Replacements in an antibody Fv against a DUF493 protein

The binder covered a face of β-strands, together with neighbouring helices and loops, on a DUF493 domain-containing protein from Bdellovibrionota. This surface mixed hydrophobic side chains with lysines and glutamates.

Target sequence: MNDKLKELLDNEYVWPAHYTFKFIVSSDRLGELVEILGNGVEVKESAKGNYVSVTLHAKMDSSDEVLELYKRAAVVKGVISL

Starting Fv: VH: QVQLQESGPGLVKPSETLSLTCTVSGGSIDDGYYEWGWIRQPPGKGLEWIGSIINDIFTEYNPSLKSRVTISVDTSKNQFSLKMNSMTAADTAVYYCARKSTNPFYPRGDLIRRGGFYWGQGTLVTVSS VL: QSALTQPPSVSGAPGQRVAISCTGSSANIGSDDGVHWYQQLPRTAPKLLIYGNSKRASGVPDRFSGSQSGTSASLVITGLQPEDEADYFCQSEDDSLDAYVFGTGTKVTVL

Folding the sequences together gives this model.
């Protein structure tokens, strides 16, 4: 799994590169995700109000760094990577 | 493969509510991480995104339209719908439903994110007395 | 700003190369969200050609290619064919407008 995803990322990007992370998380768990991603995120509320979309534009040095951030974000219960 | 078909009235009176349905075939509407959207094109003009719903969880509307728009999903019918209130002549357009992949790393392991929209056939909606 | 800028038209003879520019800003094309391209034949729905700046959709011939640099993107058609006569639209997310934005459209005429 991780080796396949690393290959896909390495085929798409030449590192270092800017990468866009997008997540959906429940509104009450937004703080947990922001602790992981940092202060530079953009937050957009769903029209229904239960969920937020969180966007991080970040410079990444490698595909491993991208995968590590996805892994850390996955600790937040119910988070969806877009 | 997956196909999208719009249905609904072709004529709407001013101030009334437009109601359109998109029927998904060749795949399930709740399969994977997909964005289901509505996009319109006034005759002879450009394209305008109306709004989207992601996996019946996250709903987003074009801010210029959001006060009049509701998008919903009926998974039992494999459909998603658009309601747009207070229609005017300026809302005359071809209305398209569309699908887009939203997750480059979904657990299928070998899927590259498909970042563009795949479109239905479109349905003309005319707003006229 | 609610639209990405494209030339209104470009033209070429069969077999020639045409390029369509798509100009935006750091809030859209420059934000790494990816630029997508659509072909719209007369009286038909848009069809996805290019996604994620440079990836061809299934069944799209390799004479269509896309690229992105800075706040601009480009669609290139080589070996122009009569059936390529259509409108072409670029599309990106726009982080400042909280919307998907489309280009103004380019009519390709095959001479």
């Amino acid at each position: 799994m991780n080796d396949k995803l690393k290959e896909l990322l390495d085929n798409e990007y030449v590192w270092p590169a800017h990468y866009t992370f997008k997540f959906i998380v429940s509104s009450d768990r937004l703080g947990e995700l922001v602790e992981i991603l940092g202060n530079g995120v953009e937050v957009k509320e769903s029209a229904k109000g239960n969920y937020v979309s969180v966007t991080l534009h970040a410079k990444m040095d490698s595909s491993d760094e991208v995968l590590e951030l996805y892994k850390r974000a996955a600790v937040v219960k119910g988070v969806i990577s877009l | 493969q997956v196909q999208l078909q719009e249905s609904g009235p072709g004529l709407v009176k001013p101030s009334e509510t437009l109601s359109l349905t998109c029927t998904v075939s060749g795949g399930s509407i709740d399969d994977g991480y997909y964005e289901w959207g509505w996009i319109r094109q006034p005759p002879g003009k450009g394209l305008e995104w109306i709004g989207s719903i992601i996996n019946d969880i996250f709903t987003e509307y074009n801010p210029s339209l959001k006060s009049r728009v509701t998008i919903s999903v009926d998974t039992s019918k494999n459909q998603f719908s658009l309601k747009m209130n207070s229609m005017t002549a300026a809302d005359t357009a071809v209305y398209y439903c569309a699908r887009k992949s939203t997750n480059p790393f979904y657990p299928r392991g070998d899927l590259i994110r498909r970042g563009g929209f795949y479109w239905g056939q479109g349905t003309l909606v005319t707003v006229s007395s | 700003q609610s639209a990405l800028t494209q030339p209104p038209s470009v033209s070429g003879a069969p077999g020639q190369r045409v390029a369509i520019s798509c100009t935006g800003s750091s809030a859209n094309i420059g934000s790494d969200d990816g630029v997508h391209w659509y072909q719209q034949l007369p009286r038909t729905a848009p069809k996805l050609l290019i996604y994620g700046n440079s990836k061809r959709a299934s069944g799209v011939p390799d004479r269509f290619s896309g690229s992105q640099s800075g706040t601009s993107a480009s669609l290139v058609i080589t070996g122009l064919q009569p059936e390529d006569e259509a409108d072409y639209f670029c599309q990106s997310e726009d982080d400042s407008l909280d919307a998907y934005v489309f280009g103004t459209g380019t009519k390709v005429t095959v001479l």

Every structure was modelled, and every verdict on binding was a prediction drawn from the modelled interface, not a measurement. HC and LC mark the binder's heavy and light chains, each numbered sequentially. Each mutant was built on and compared with the incumbent, the best design so far.

Mutant 1 was HC T59F + LC D33E. HC T59, in CDR-H2, made backbone hydrogen bonds to target S46 and A47 and rested against A47; LC D33, in CDR-L1, formed a salt bridge with target K22. Predicted binding moved upward, and this became the incumbent. HC F59 kept the old contacts and reached target K48, while LC E33 lost the salt bridge. HC I57 also met target I24, and the backbone of framework HC I71 hydrogen-bonded to target K48. Closer seating against that loop may explain the gain, though neither replacement was isolated.

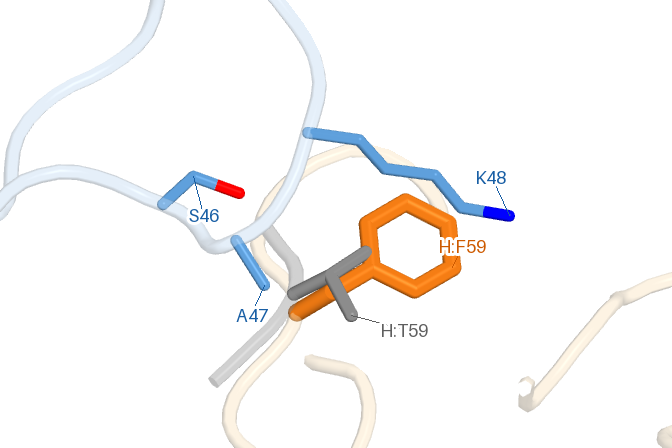
HC T59F beside target S46, A47 and K48, with the old side chain gray, the new one orange and target residues blue. In every panel, a dashed line is a polar contact in that particular model; the discussion ignores those that don't recur across predictions.

Mutant 2 was HC P104V + HC G109L + LC D32R. In CDR-H3, HC P104 grazed target Y19, Y70 and L82, and HC G109 target K4 and L8; LC D32, in CDR-L1, brushed target H18, T20 and H57. The mutant was predicted to bind far worse. No reliable pose emerged. Crowding, altered loop shape or the reversed charge could each have contributed.

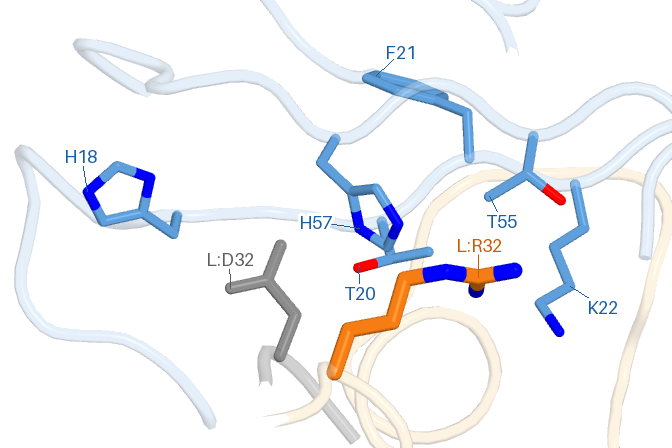
LC D32R laid onto the incumbent's pose, near target H18, T20, K22 and H57.

Mutant 3 was HC F58D + HC L111F. HC F58, in CDR-H2, lay against target I24, E45, S46, Y51, V52 and S53; HC L111, in CDR-H3, had no lasting contact. The pair rendered the binder far less potent in prediction, and its placement was uncertain. Putting a carboxylate into a partly hydrophobic patch beside a glutamate was a plausible cause, although the second replacement could not be excluded.

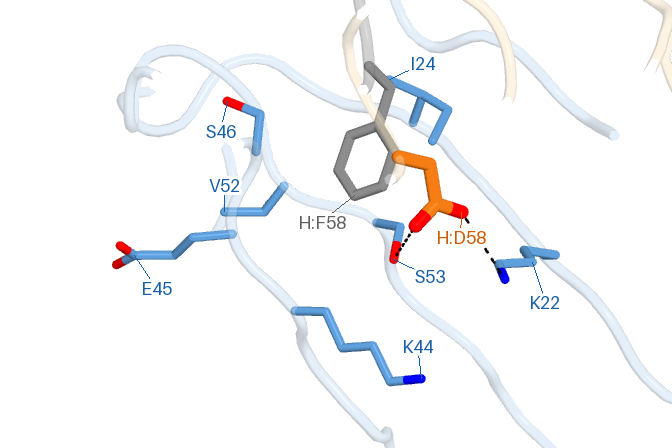
HC F58D among target I24, E45, S46, V52 and S53.

Mutant 4 was HC I57W + HC F58W + HC G109A. HC I57, in CDR-H2, touched target I24 and Y51, sharing them with HC F58, while HC G109 skimmed target K4 and L8. It was logged as likely to bind far more loosely than the incumbent. The model gave no trustworthy contacts; adjacent tryptophans may have overfilled the site.

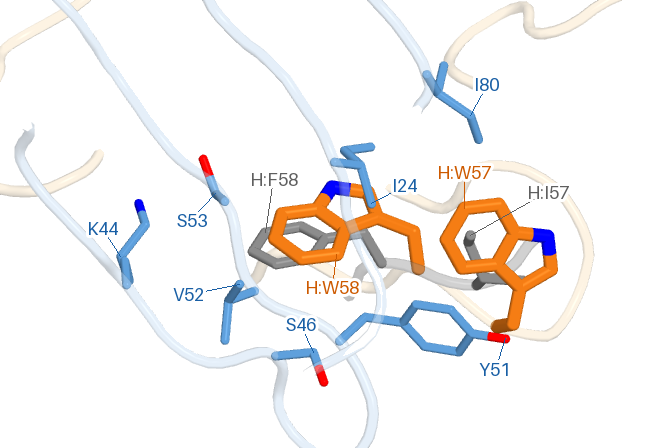
HC I57W + HC F58W near target I24, Y51 and S53.

Mutant 5 was HC N103Q, in CDR-H3, where the asparagine hydrogen-bonded to the backbone of target S81. Predicted binding moved sharply downward, with no dependable pose. Glutamine keeps the amide but adds a methylene, so the position seemed short of room.

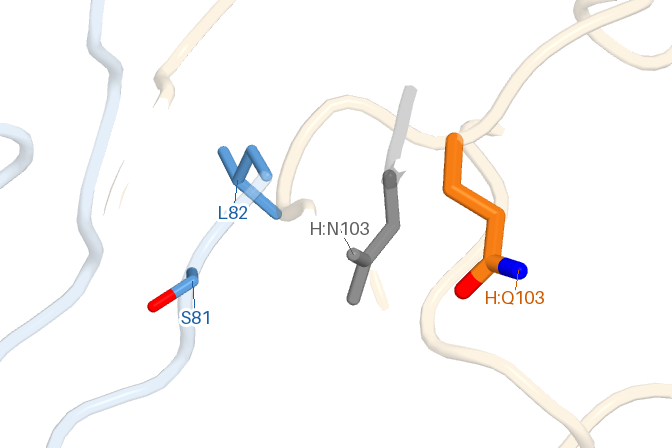
HC N103Q laid onto the incumbent's pose, beside target S81 and L82.

Mutant 6 was HC I54L + HC F105E. HC I54, in CDR-H2, contacted target I24 and L82; HC F105, in CDR-H3, contacted target L5 and Y70. This mutant was expected to bind much worse and could not be placed with confidence. Charge against hydrophobic helix residues probably hurt, but leucine's different branching might also have mattered.

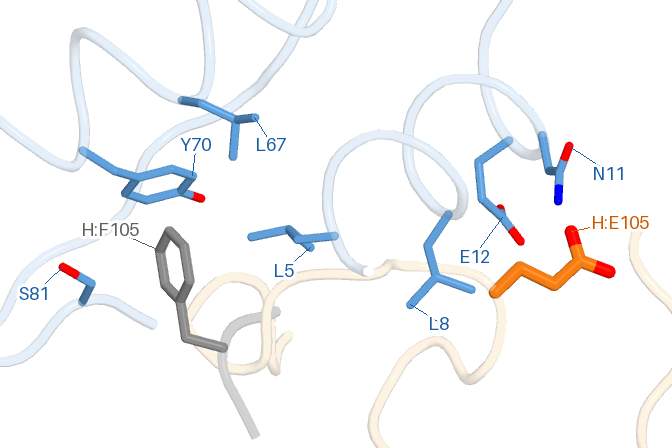
HC F105E laid onto the incumbent's pose, near target L5, L8 and Y70.

Mutant 7 was HC F59L + HC P104E + HC R114N. HC F59 held the target loop from S46 to K48, HC P104 lightly touched target Y19, Y70 and L82, and HC R114, in CDR-H3, leaned on target K22. Together they left the binder with far lower computed potency. The pose was unresolved, and blame could not be divided, though a glutamate among nonpolar neighbours looked unfavorable.

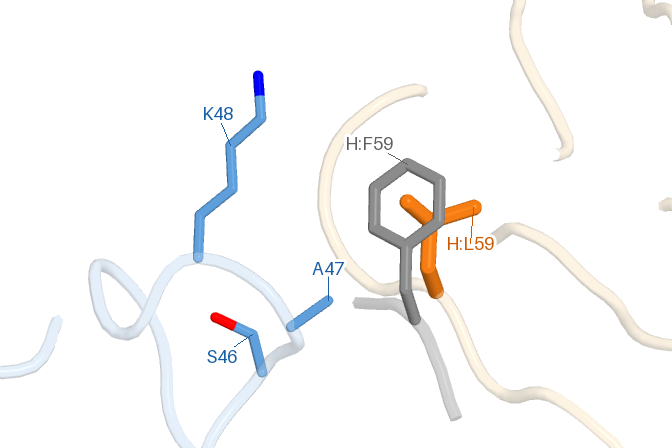
HC F59L beside target S46, A47 and K48.

Mutant 8 was HC N103L, replacing the amide that bonded to the target S81 backbone. The entry read: predicted far looser than the incumbent. No credible pose followed. Since polar glutamine and nonpolar leucine fared alike, bulk or shape seemed a likelier problem than polarity.

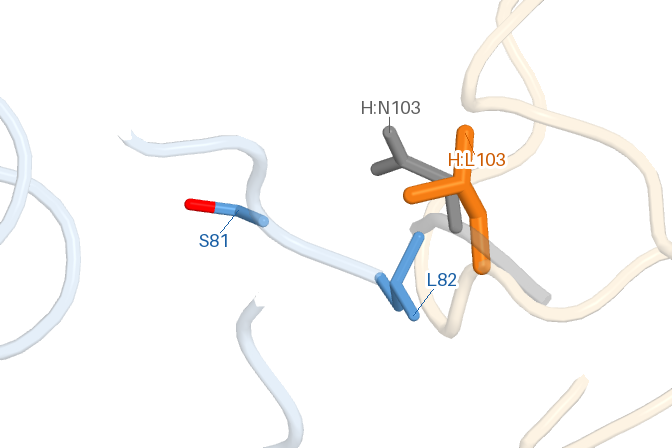
HC N103L beside target S81 and L82.

Mutant 9 was HC F59N. The phenylalanine lay against target A47 and K48, with backbone bonds to target S46 and A47. The predicted direction for binding was downward. HC N59 retained only the backbone bond to target A47. HC I57 lost target I24 and HC I71 lost target K48, although HC T102 gained target L82. The aromatic ring apparently seated this loop better than a small polar side chain did.

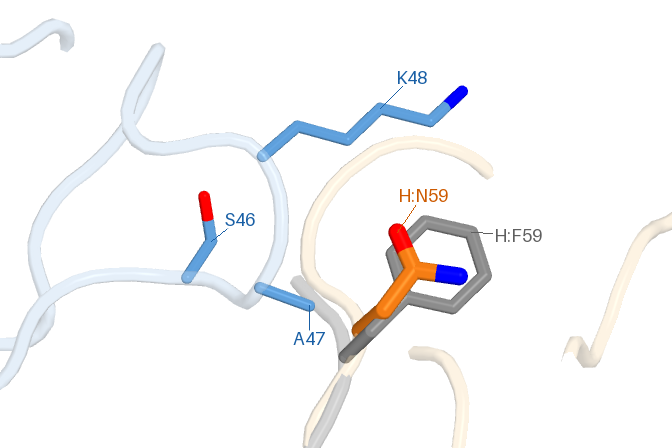
HC F59N beside target S46, A47 and K48.

Mutant 10 was HC I57V + HC F58H. Both old residues touched target I24 and Y51, and HC F58 also covered target E45, S46, V52 and S53. The mutant was modelled as binding far worse, without a settled pose. Histidine, smaller and more polar than phenylalanine, may have suited this patch poorly, but this mutant alone could not separate the replacements.

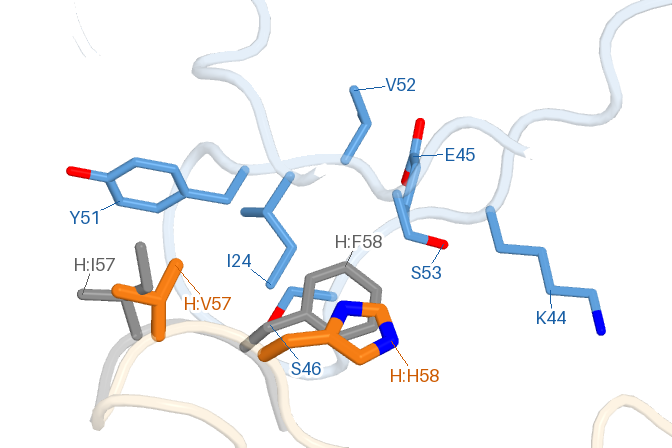
HC I57V + HC F58H laid onto the incumbent's pose, near target I24, Y51 and S53.

Mutant 11 was HC P104F, at the proline that grazed target Y19, Y70 and L82. The replacement made the binder far less potent by prediction, and no new contacts could be trusted. Proline restricts the backbone, so its loss may have reshaped CDR-H3; the larger ring may also have lacked space.

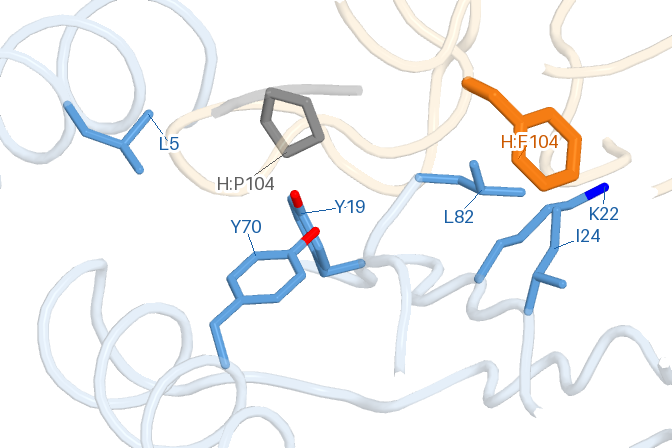
HC P104F laid onto the incumbent's pose, near target Y19, Y70 and L82.

Mutant 12 was HC I57V, shortening the side chain that touched target I24 and Y51. It was logged as likely tighter in the model and became the incumbent. Valine kept target Y51 and gave up target I24, so the contacts did not explain the gain. The result did point to HC F58H as the liability in mutant 10.

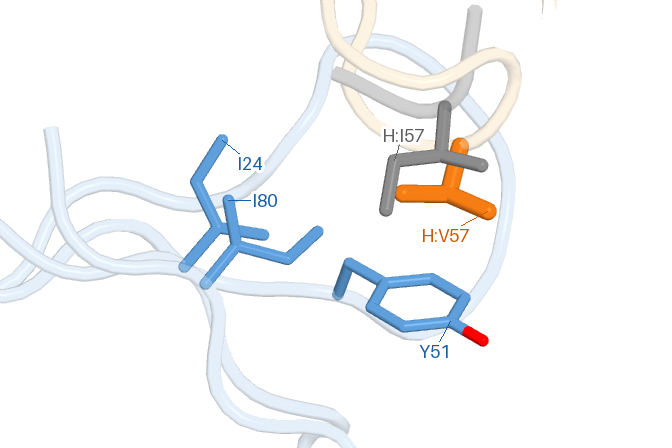
HC I57V near target I24, Y51 and I80.

Mutant 13 was HC P104Y; the proline now rested on target L82. Predicted binding fell steeply, and the complex had no reliable arrangement. Tyrosine thus behaved like phenylalanine, again suggesting a need for proline's compactness or rigidity.

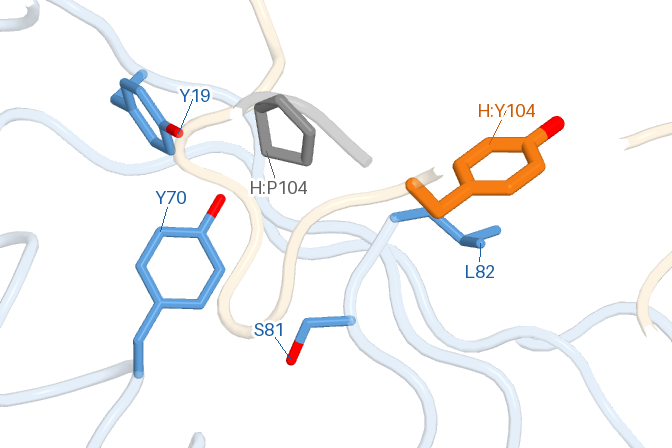
HC P104Y laid onto the incumbent's pose, near target Y19, Y70, S81 and L82.

Mutant 14 was HC P104Y + LC E93Y. HC P104 contacted target L82, and LC E93, in CDR-L3, only brushed target K22. This mutant was predicted to bind far worse, with its pose in doubt. HC P104Y had done as much alone, so little could be inferred about LC E93Y.

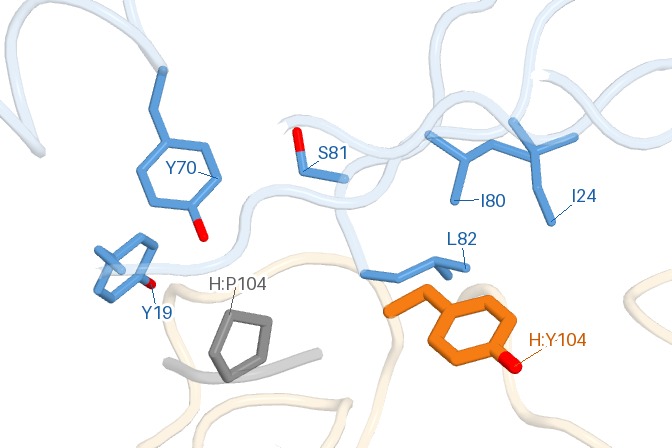
HC P104Y laid onto the incumbent's pose, among target Y19, I24, Y70 and L82.

Mutant 15 was HC D56T + HC N103G + LC E93Y. HC D56, in CDR-H2, had no persistent contact, HC N103 by now only skimmed target S81 and L82, and LC E93 brushed target K22. The replacements rendered the binder more potent in prediction, making it the incumbent. HC T56 and HC G103 added no contacts, but LC Y93 hydrogen-bonded to target K44. HC R113 gained hydrogen bonds to target Y19 and the target T20 backbone, while LC D32 lost its bonds to target T20. Glycine may have let CDR-H3 settle differently, or the tyrosine's bond may have helped; no single replacement could be credited.

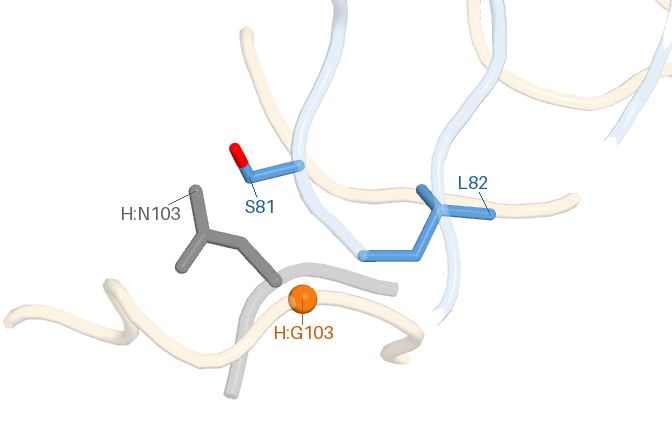
HC N103G beside target S81 and L82.

Mutant 15 was the best design overall, carrying HC D56T + HC I57V + HC T59F + HC N103G + LC D33E + LC E93Y. It was predicted to bind far better than the start, and its interface was modelled with confidence.

Final Fv: VH: QVQLQESGPGLVKPSETLSLTCTVSGGSIDDGYYEWGWIRQPPGKGLEWIGSIINTVFFEYNPSLKSRVTISVDTSKNQFSLKMNSMTAADTAVYYCARKSTGPFYPRGDLIRRGGFYWGQGTLVTVSS VL: QSALTQPPSVSGAPGQRVAISCTGSSANIGSDEGVHWYQQLPRTAPKLLIYGNSKRASGVPDRFSGSQSGTSASLVITGLQPEDEADYFCQSYDDSLDAYVFGTGTKVTVL

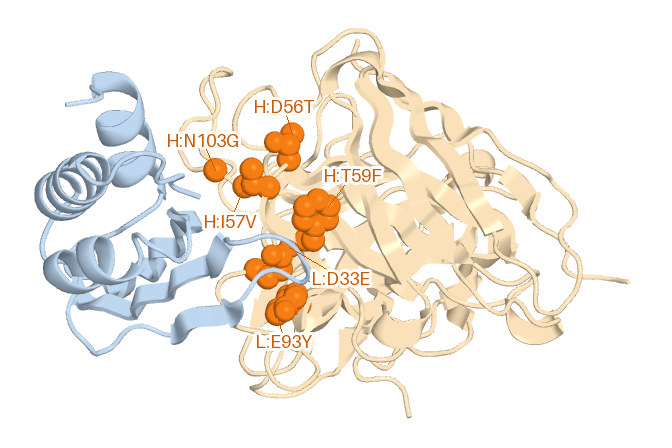
The whole final complex, with the target pale blue, the binder pale orange and side chains differing from the start as orange spheres.

The predictions favored a hydrophobic CDR-H2: phenylalanine at HC 58 over the target strands around I24 and Y51, flanked by HC I54 and a compact valine at HC 57. At HC 59 they favored backbone pairing with target A47 plus an aromatic ring reaching target K48. In CDR-H3 they favored proline at HC 104 against target Y70 and L82, and accepted glycine or asparagine at HC 103. The final model also placed HC F105 on target S81, HC L111 on target L8, L9 and E12, and HC R113 in hydrogen bonds with target Y13, Y19 and T20. The light chain supplied polar partners, LC K55 for target E12 and LC Y93 and LC D98 for target K44, though none was tested alone.

The predictions disfavored aromatics at HC 104, glutamine or leucine at HC 103, and asparagine at HC 59. On the weaker evidence of combined replacements, they also argued against exchanging HC F58 or placing acidic side chains on the target's hydrophobic patches.